# Editing a minibinder against L-threonylcarbamoyladenylate synthase

The target was L-threonylcarbamoyladenylate synthase from Bacteroidota.

Target sequence: MKEQLDKALDILRSGGVILHRPDTIWGLSCDATSPEAVQKIDAIKARETGKSYIILVDSDAMMERYVEAVPEVAYDLIDAAVDPLTIIYPHGKGLASGVCAEDGSIGIRIVQDPLTRQLVQRLKHPIISTSANISGQGSPQHLDEIASSIKESVEGIIERNDRPAQSKASAIIKLALNGEVQIIRS

Starting binder sequence: QEEELVIRIRVEAPLGPDGTALLNELREFERRIKTIVPRAIVEIEITDADGREPESEEERERFRSDRRLVRQVLRFALRRAVRHREEAERRRR

A model of the two together, with the target as the first chain:
């Protein structure tokens, strides 16, 4: 695992894209502050317009660097979360072009998986996390379900053998400036 | 100038057949907020209230998880109302 983590880190620092499994399902990741890397993911995903990517951060402190204003309810939700939770904040900042949605919003998840958290900590930047599929197709559960075109497009495939695959996607809550809380199915 | 308490909750996730109990909890929640902060603005919208059955065990678990999340949001909104009232009382002293 240490060798896989070091490999992933080198790729991310170089503006590359990795295929890995964080605390949810198999996904594509890159440094969310790297325009070069984000463009690579855009090309792979044939991305739908209007939606943000989700970024992974290691802590509240890291999250705060990439959001203009954090509603107090966000901290309560983060503290109470048992399952993976993504919060969509109204205005992101400090991220590469194309990471936030057209309306400026940004989905952020604080990673609880120790290996992925360590990766983000050592990178010192948030990473994009998006499903390892062509946009509009189903989300893969296993590495062999991922299209060969995707596997061939990434700079590295980071394998884990420390736990079985999990299919559970993150729950999503959107917070608006007007105080609205939207519970959105993942 | 006193800050107005505004609580807006929009549930877009299907809630499944057990969602009827949650709808009753949402109606009671509005009454509880208004008791604590009578001038609060409370707006709750549910886009899928028909209670359809899940088509798989995976979907059933997602419905359950989403209902749990809604209840957490309600619990934290009640805390906001209590804190809002306590702040207003402190300012009047």
């Amino acid at each position: 695992m240490k060798e896989q983590l070091d490999k992933a880190l080198d790729i991310l620092r170089s503006g590359g894209v990795i295929l890995h499994r964080p605390d949810t399902i198999w996904g594509l990741s890159c440094d969310a502050t790297s325009p070069e890397a984000v463009q690579k993911i855009d090309a792979i995903k044939a991305r739908e317009t209007g939606k943000s990517y989700i970024i992974l951060v290691d802590s509240d402190a890291m999250m705060e660097r990439y959001v203009e204003a954090v509603p107090e309810v966000a901290y309560d939700l983060i503290d109470a979360a048992v399952d993976p939770l993504t919060i969509i904040y109204p205005h992101g900042k400090g991220l590469a072009s194309g990471v936030c949605a057209e309306d400026g919003s940004i989905g952020i998840r604080i990673v609880q998986d120790p290996l992925t958290r360590q990766l983000v900590q050592r990178l010192k930047h948030p990473i994009i996390s998006t499903s390892a599929n062509i946009s509009g197709q189903g989300s893969p559960q296993h590495l062999d379900e991922i299209a060969s075109s995707i596997k061939e497009s990434v700079e590295g495939i980071i394998e884990r053998n420390d736990r079985p695959a999990q299919s559970k996607a993150s729950a999503i809550i959107k917070l608006a400036l007007n105080g609205e809380v939207q519970i959105i199915r993942s | 100038q006193e800050e107005e308490l505004v609580i807006r909750i929009r549930v877009e996730a299907p809630l499944g057949p057990d969602g009827t109990a949650l709808l009753n909890e949402l109606r009671e929640f509005e009454r509880r907020i208004k008791t604590i902060v009578p001038r609060a603005i409370v707006e709750i919208e549910i886009t899928d209230a028909d209670g359809r059955e899940p088509e798989s065990e995976e979907e059933r678990e997602r419905f359950r998880s989403d209902r749990r999340l809604v209840r957490q949001v309600l619990r934290f909104a009640l805390r906001r109302a209590v804190r809002h009232r306590e702040e207003a009382e402190r300012r009047r002293r």

All structures and binding effects here were computed rather than measured, and may be mistaken.

## 1. R62E

With the edit R62E, the binder was predicted to form its complex less readily. In the parent, the starting design, R62 lay on the binder's second helix near the like-charged target R185. Glutamate might have turned that repulsion into attraction, but the variant had no reliable binding pose, so simple charge matching did not explain the result. The parent was kept.

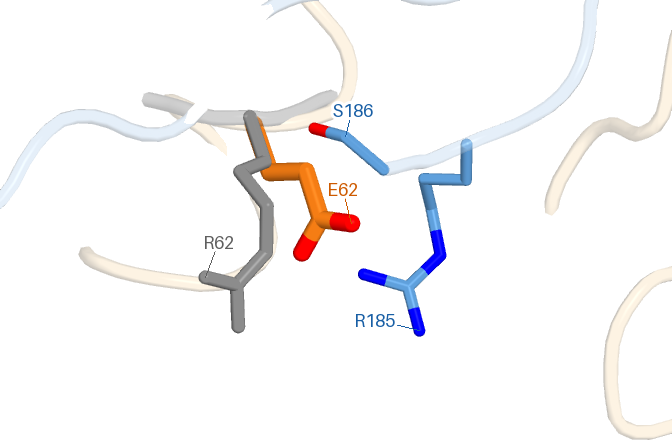
Binder edit R62E, laid onto the parent's pose near target R185 and S186, with the old side chain gray, the new one orange and target residues blue. In every panel, a dashed line is a polar contact in that particular model; the text follows the consensus of the predictions, so the two can differ.

## 2. P14Q/S65Y/V70Y

In the computational screen, P14Q/S65Y/V70Y was predicted to weaken binding. Binder P14, in a loop, had rested against target R185. On the second helix, S65 had grazed target D83 and V70 had leaned on target I183. Two bulky tyrosines may have crowded the interface, and losing proline may have loosened the loop, but no dependable pose emerged to test either idea. The edits were dropped.

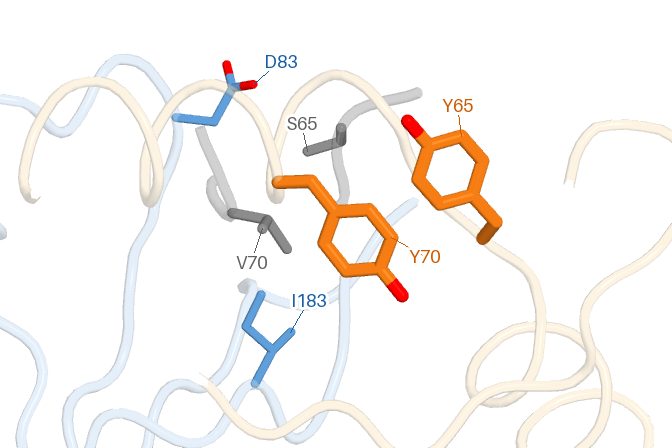
Binder edits V70Y and S65Y, with target D83 and I183.

## 3. R8F/V11I/R79L

Predicted binding went down with R8F/V11I/R79L. Binder R8, on the first strand, had lain against target E180 and shared a backbone hydrogen bond with target V181. Binder V11 and R79 had only brushed target I183 and D76, respectively. Removing two positive charges near acidic target residues was a plausible cost, although the variant could not be placed with confidence. The parent stayed.

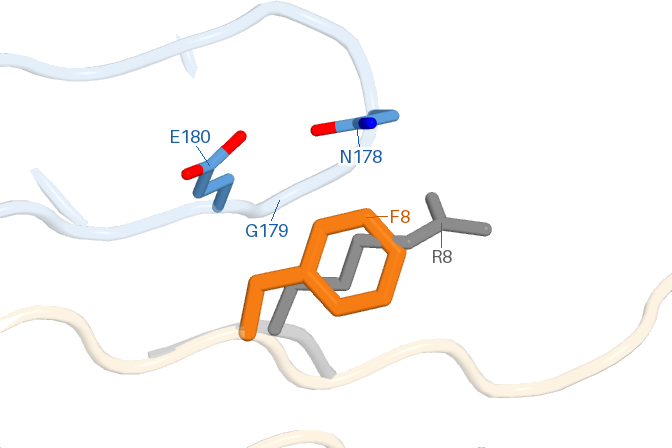
Binder edit R8F, with target N178, G179 and E180.

## 4. I9F/R68N/L69Y

Carrying I9F/R68N/L69Y, the binder was expected to bind far less readily. On its second helix, R68 had formed a salt bridge with target D83, and L69 had nestled against target L85 and I173. Its strand residue I9 had lightly touched target V181 and I183. Asparagine could not supply the charge, and two larger aromatic side chains may have fitted the aliphatic surface poorly. No credible pose remained, and the variant was discarded.

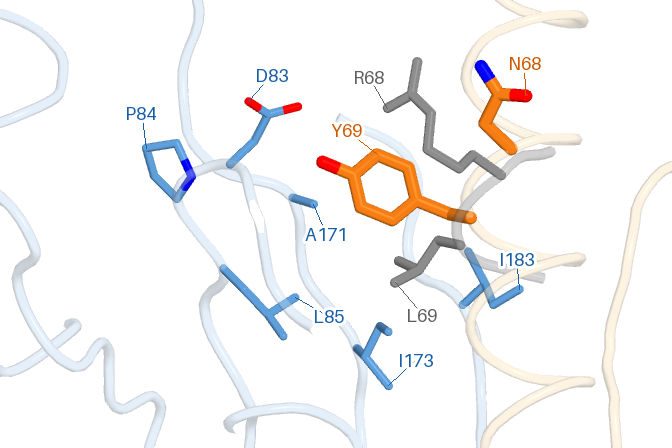
Binder edits L69Y and R68N, with target D83, P84, L85, A171, I173 and I183.

## 5. D66Q

Variant D66Q showed a loss in predicted affinity. Binder D66, on the second helix, had made only glancing contact with target R185. Glutamine removed the charge while remaining polar, and the pose became uncertain. So faint a contact did little to explain the loss. The parent was retained.

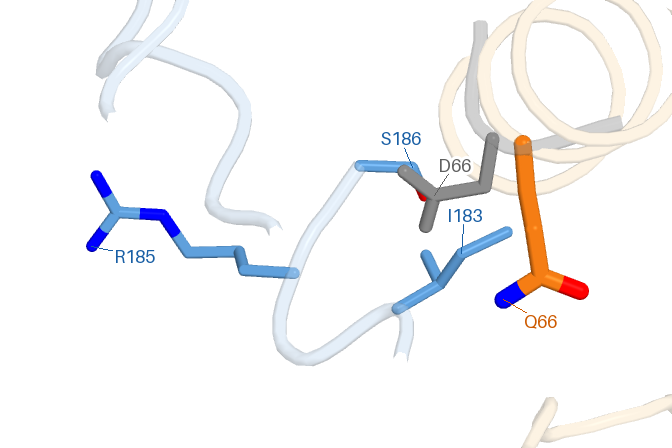
Binder edit D66Q, with target I183, R185 and S186.

## 6. R10A/E61Q/F76L

After R10A/E61Q/F76L, the modelled complex formed less readily. Binder R10 had made a salt bridge with target E180, lain along Q182 and hydrogen-bonded through its backbone to V181 and I183. Binder F76 had covered target D76, L77 and A80, while binder E61 had scarcely reached target K168.

Alanine could still offer backbone bonds but no salt bridge, and leucine offered less surface than phenylalanine. Either change could have contributed, but there was no reliable pose to inspect. None of the edits was kept.

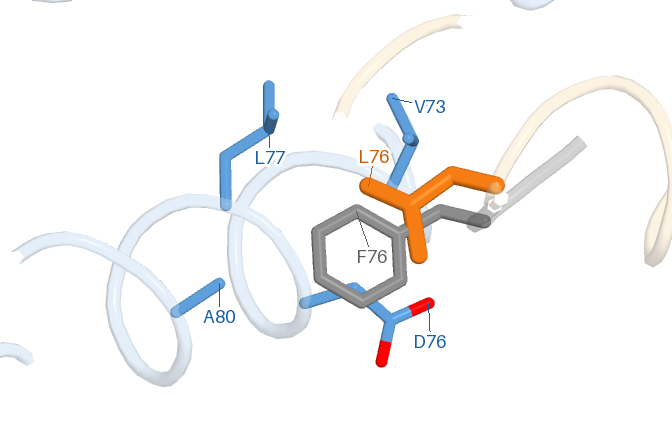
Binder edit F76L, with target V73, D76, L77 and A80.

## 7. R10F/E61Y/L69I

The calculations predicted weaker binding for R10F/E61Y/L69I. The binder again lost the arginine that paired with target E180, and again its pose was uncertain. Tyrosine replaced binder E61 at the fringe of the interface, and isoleucine, branched nearer the backbone, replaced the leucine facing target L85 and I173. Both replacements of binder R10 had now accompanied losses, as had both of L69, though never as lone edits. The parent stood.

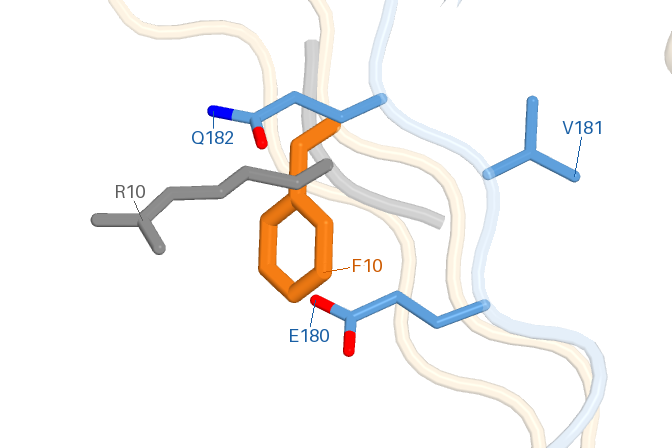
Binder edit R10F, with target E180, V181 and Q182.

## 8. Q72A

With Q72A, predicted binding went up. Binder Q72, on the second helix, had just reached target A80, whereas alanine lightly touched target D76, L77 and A80. Binder R68 gained contact with target V82, and binder F76 traded target L77 and A80 for E72. A small, helix-favoring side chain probably let the binder's helix settle better against the target's. This variant became the parent.

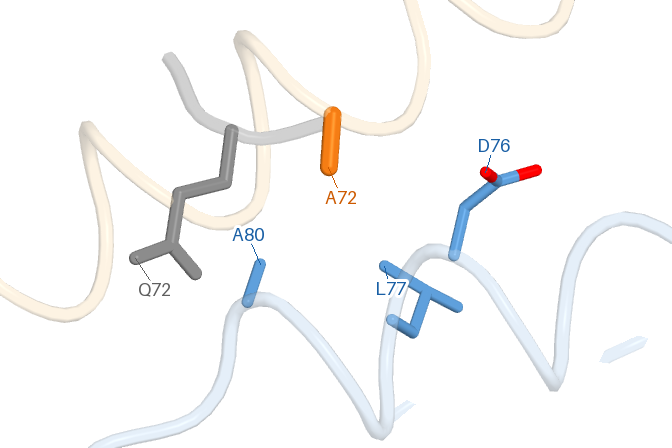
Binder edit Q72A, with target D76, L77 and A80.

## 9. I9K/S65D/R79E

Bearing I9K/S65D/R79E, the binder was predicted to bind much less readily. Binder R79 now had a salt bridge with target D76 in the parent, and binder S65 lay beside target D83, so two edits set acid against acid. The third put a charge at binder position 9, near the nonpolar target V181. Any of these mismatches might have cost the variant its well-defined pose. The edits were not carried forward.

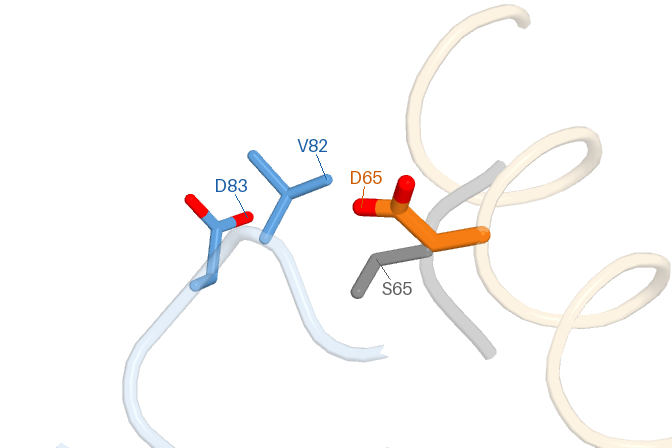
Binder edit S65D, with target V82 and D83.

## 10. R62E/A72Q/A88L

Variant R62E/A72Q/A88L gave a large loss in computed affinity. Binder R62 had rested against target R185 despite their like charges, A72 had skimmed the target helix, and A88 had made no lasting contact. No trustworthy pose was found. The result agreed with earlier single edits, since the variant repeated the unfavorable R62E and reversed the favorable Q72A. The role of A88L was unknown, and the parent was kept.

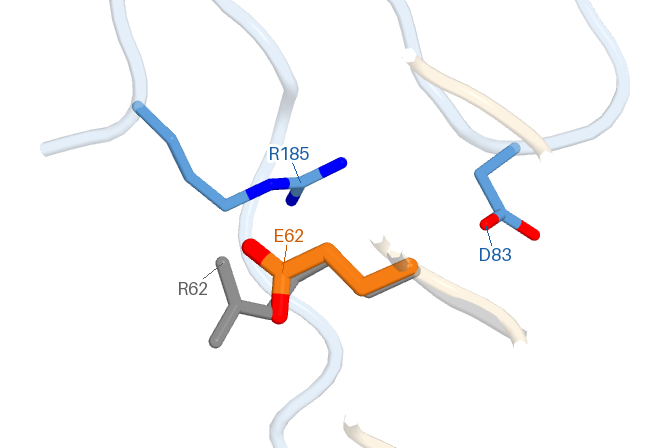
Binder edit R62E, laid onto the parent's pose, with target D83 and R185.

## 11. D66L

Once the binder underwent D66L, its complex was predicted to form more readily. In this parent, binder D66 had formed a salt bridge with target R185. Leucine gave that up for a light touch on target I183. Elsewhere, binder E12 gained contact with target Q182, and binder S65 gained a hydrogen bond to target D83.

Glutamine had fared worse here in the starting design, which suggested that nonpolar character mattered more than removal of the charge. D66L joined Q72A in the new parent.

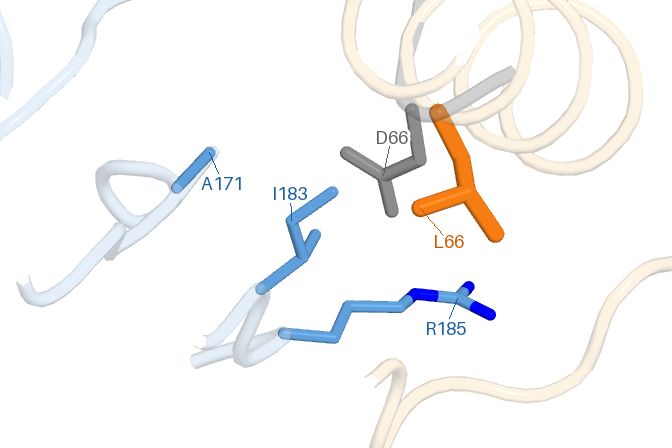
Binder edit D66L, with target A171, I183 and R185.

## 12. E61R/F63Y/R67A

The screen predicted that E61R/F63Y/R67A would strengthen binding. All three positions lay on the binder's second helix. Binder E61 had sat at the edge of the like-charged target D83, and arginine formed a salt bridge with it. Binder positions 63 and 67 had no persistent target contact before or after. The new charge pair was the most visible explanation, but no variant isolated it. All three edits passed into the parent.

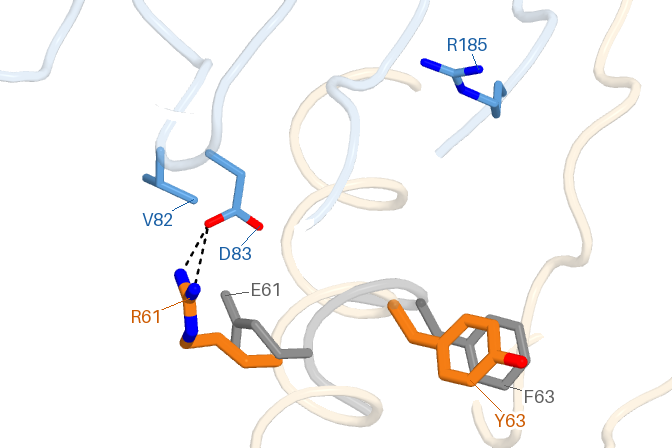
Binder edits E61R and F63Y, with target V82, D83 and R185.

## 13. E12L/R61Y/V73T

Predicted binding stayed about level with E12L/R61Y/V73T. At binder loop position 12, leucine lost glutamate's hydrogen bond to target Q182 but still lay against it, reached target I184 and kept the backbone bond to I183. Binder Y61 replaced the salt bridge to target D83 with a hydrogen bond and close contact.

Binder T73, more polar than valine, held target V181 but lost L77. Binder L69 also lost target L77, and binder R68 lost a hydrogen bond to the backbone of target A80. Gains and losses may have cancelled, and the parent remained.

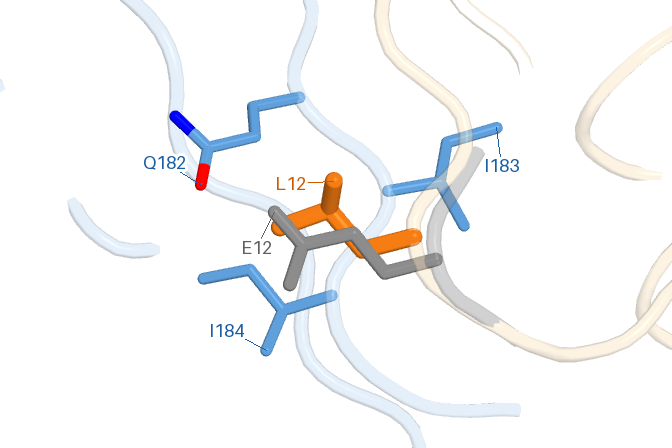
Binder edit E12L, with target Q182, I183 and I184.

## 14. E53V/A72R/R83E

With E53V/A72R/R83E, the binder was expected to engage the target far less readily. Binder R72 met target D76 and A80 and formed a salt bridge with D76, but binder E83 lost the bridge that arginine had made with target E72. Binder loop position 53 had no stable target contact in either form.

The pose shifted, separating binder E12 from target Q182 and binder A13 from target R185. A long side chain between the helices may have displaced the binder, or the charge reversal may have released one end. The variant was set aside.

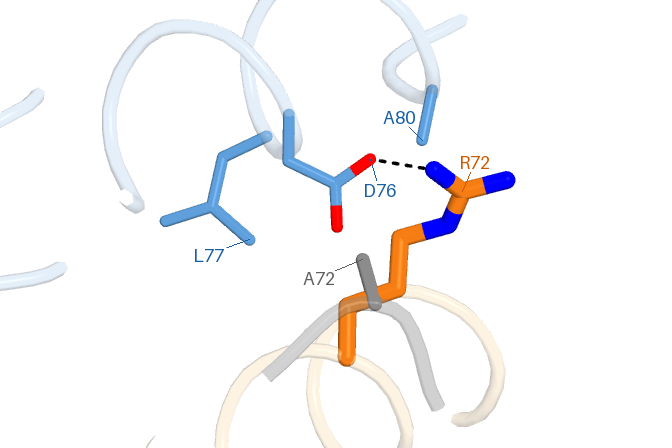
Binder edit A72R, with target D76, L77 and A80.

## 15. F29Y/R60L/F76Y

Variant F29Y/R60L/F76Y brought a gain in predicted affinity. Binder Y76 kept phenylalanine's contacts with target E72 and V73 but lost D76, while binder V11 came to rest against target I183. Binder positions 29 and 60, on the first and second helices, had no regular target contact before or after. Tyrosine's hydroxyl may have suited the polar surroundings of target E72, but the contacts did not clearly explain the gain. All three edits were adopted.

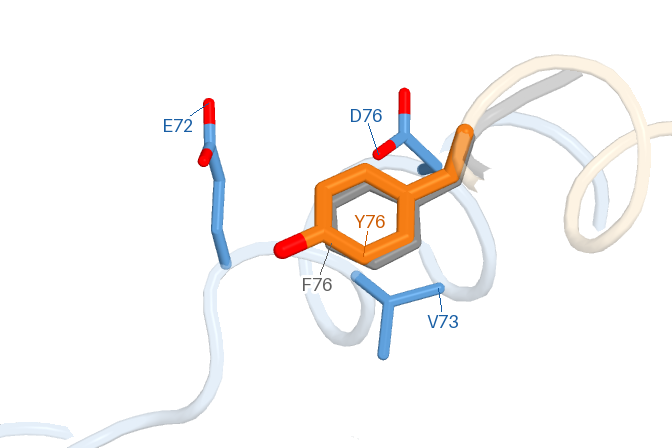
Binder edit F76Y, with target E72, V73 and D76.

## 16. E12M

After E12M, the complex was predicted to form about as readily as before. Binder M12 lost glutamate's hydrogen bond and side-chain contact with target Q182, gained contact with target I184 and preserved the backbone bond to I183. As with leucine, the backbone pairing survived, suggesting that this position tolerated different side chains. The parent was kept.

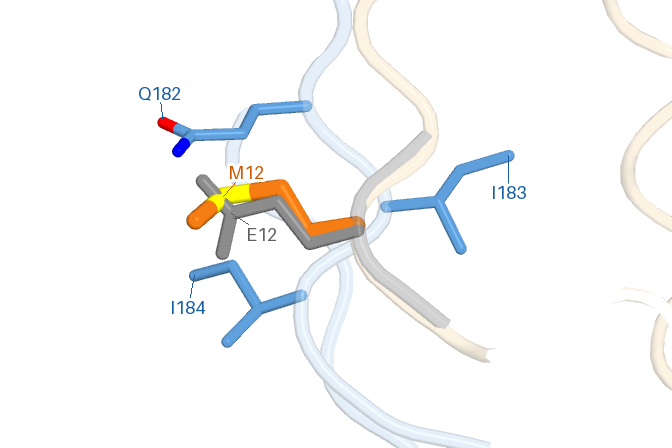
Binder edit E12M, with target Q182, I183 and I184.

## The final design

The best design was variant 15, which carried F29Y/R60L/E61R/F63Y/D66L/R67A/Q72A/F76Y. It was predicted to bind far better than the starting design, with a confidently modelled interface.

Final binder sequence: QEEELVIRIRVEAPLGPDGTALLNELREYERRIKTIVPRAIVEIEITDADGREPESEEELRRYRSLARLVRAVLRYALRRAVRHREEAERRRR

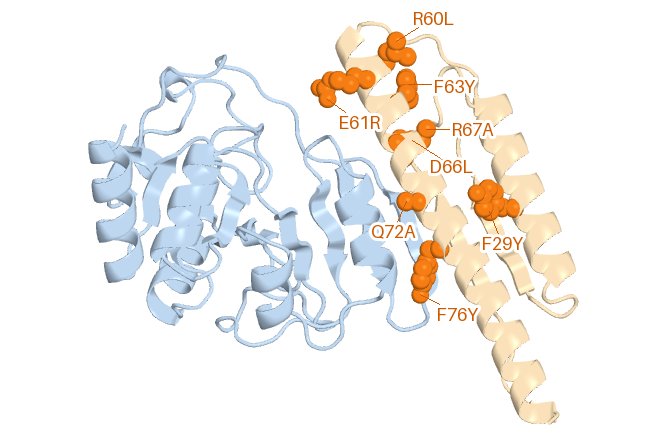
The whole final complex, with the target pale blue, the binder pale orange and side chains that differ from the start as orange spheres.

## What the target wanted from a binder

The predictions favored a binder strand paired with the target's strand, through backbone hydrogen bonds from binder R8, R10 and E12 to target V181 and I183. Arginine remained at binder positions 8 and 10, near target E180, while position 12 accepted glutamate, methionine or, alongside other edits, leucine.

On the binder's second helix, they favored aliphatic L69, V70 and V73 against the patch formed by target L77, L85, I173, V181 and I183. Single edits supported leucine at binder position 66 and alanine at 72, and argued for arginine over glutamate at 62. The best design also placed its aromatic Y76 against target E72 and V73. Around this core, binder R61, R79 and R83 paired with target D83, D76 and E72, respectively, and binder S65 hydrogen-bonded to target D83.

The predictions disfavored variants with acids facing those target acids, aromatic bulk at binder positions 69 and 70, phenylalanine or lysine at 9, or long side chains at 72. Most of these warnings came from combined edits, so they applied less surely to any one position.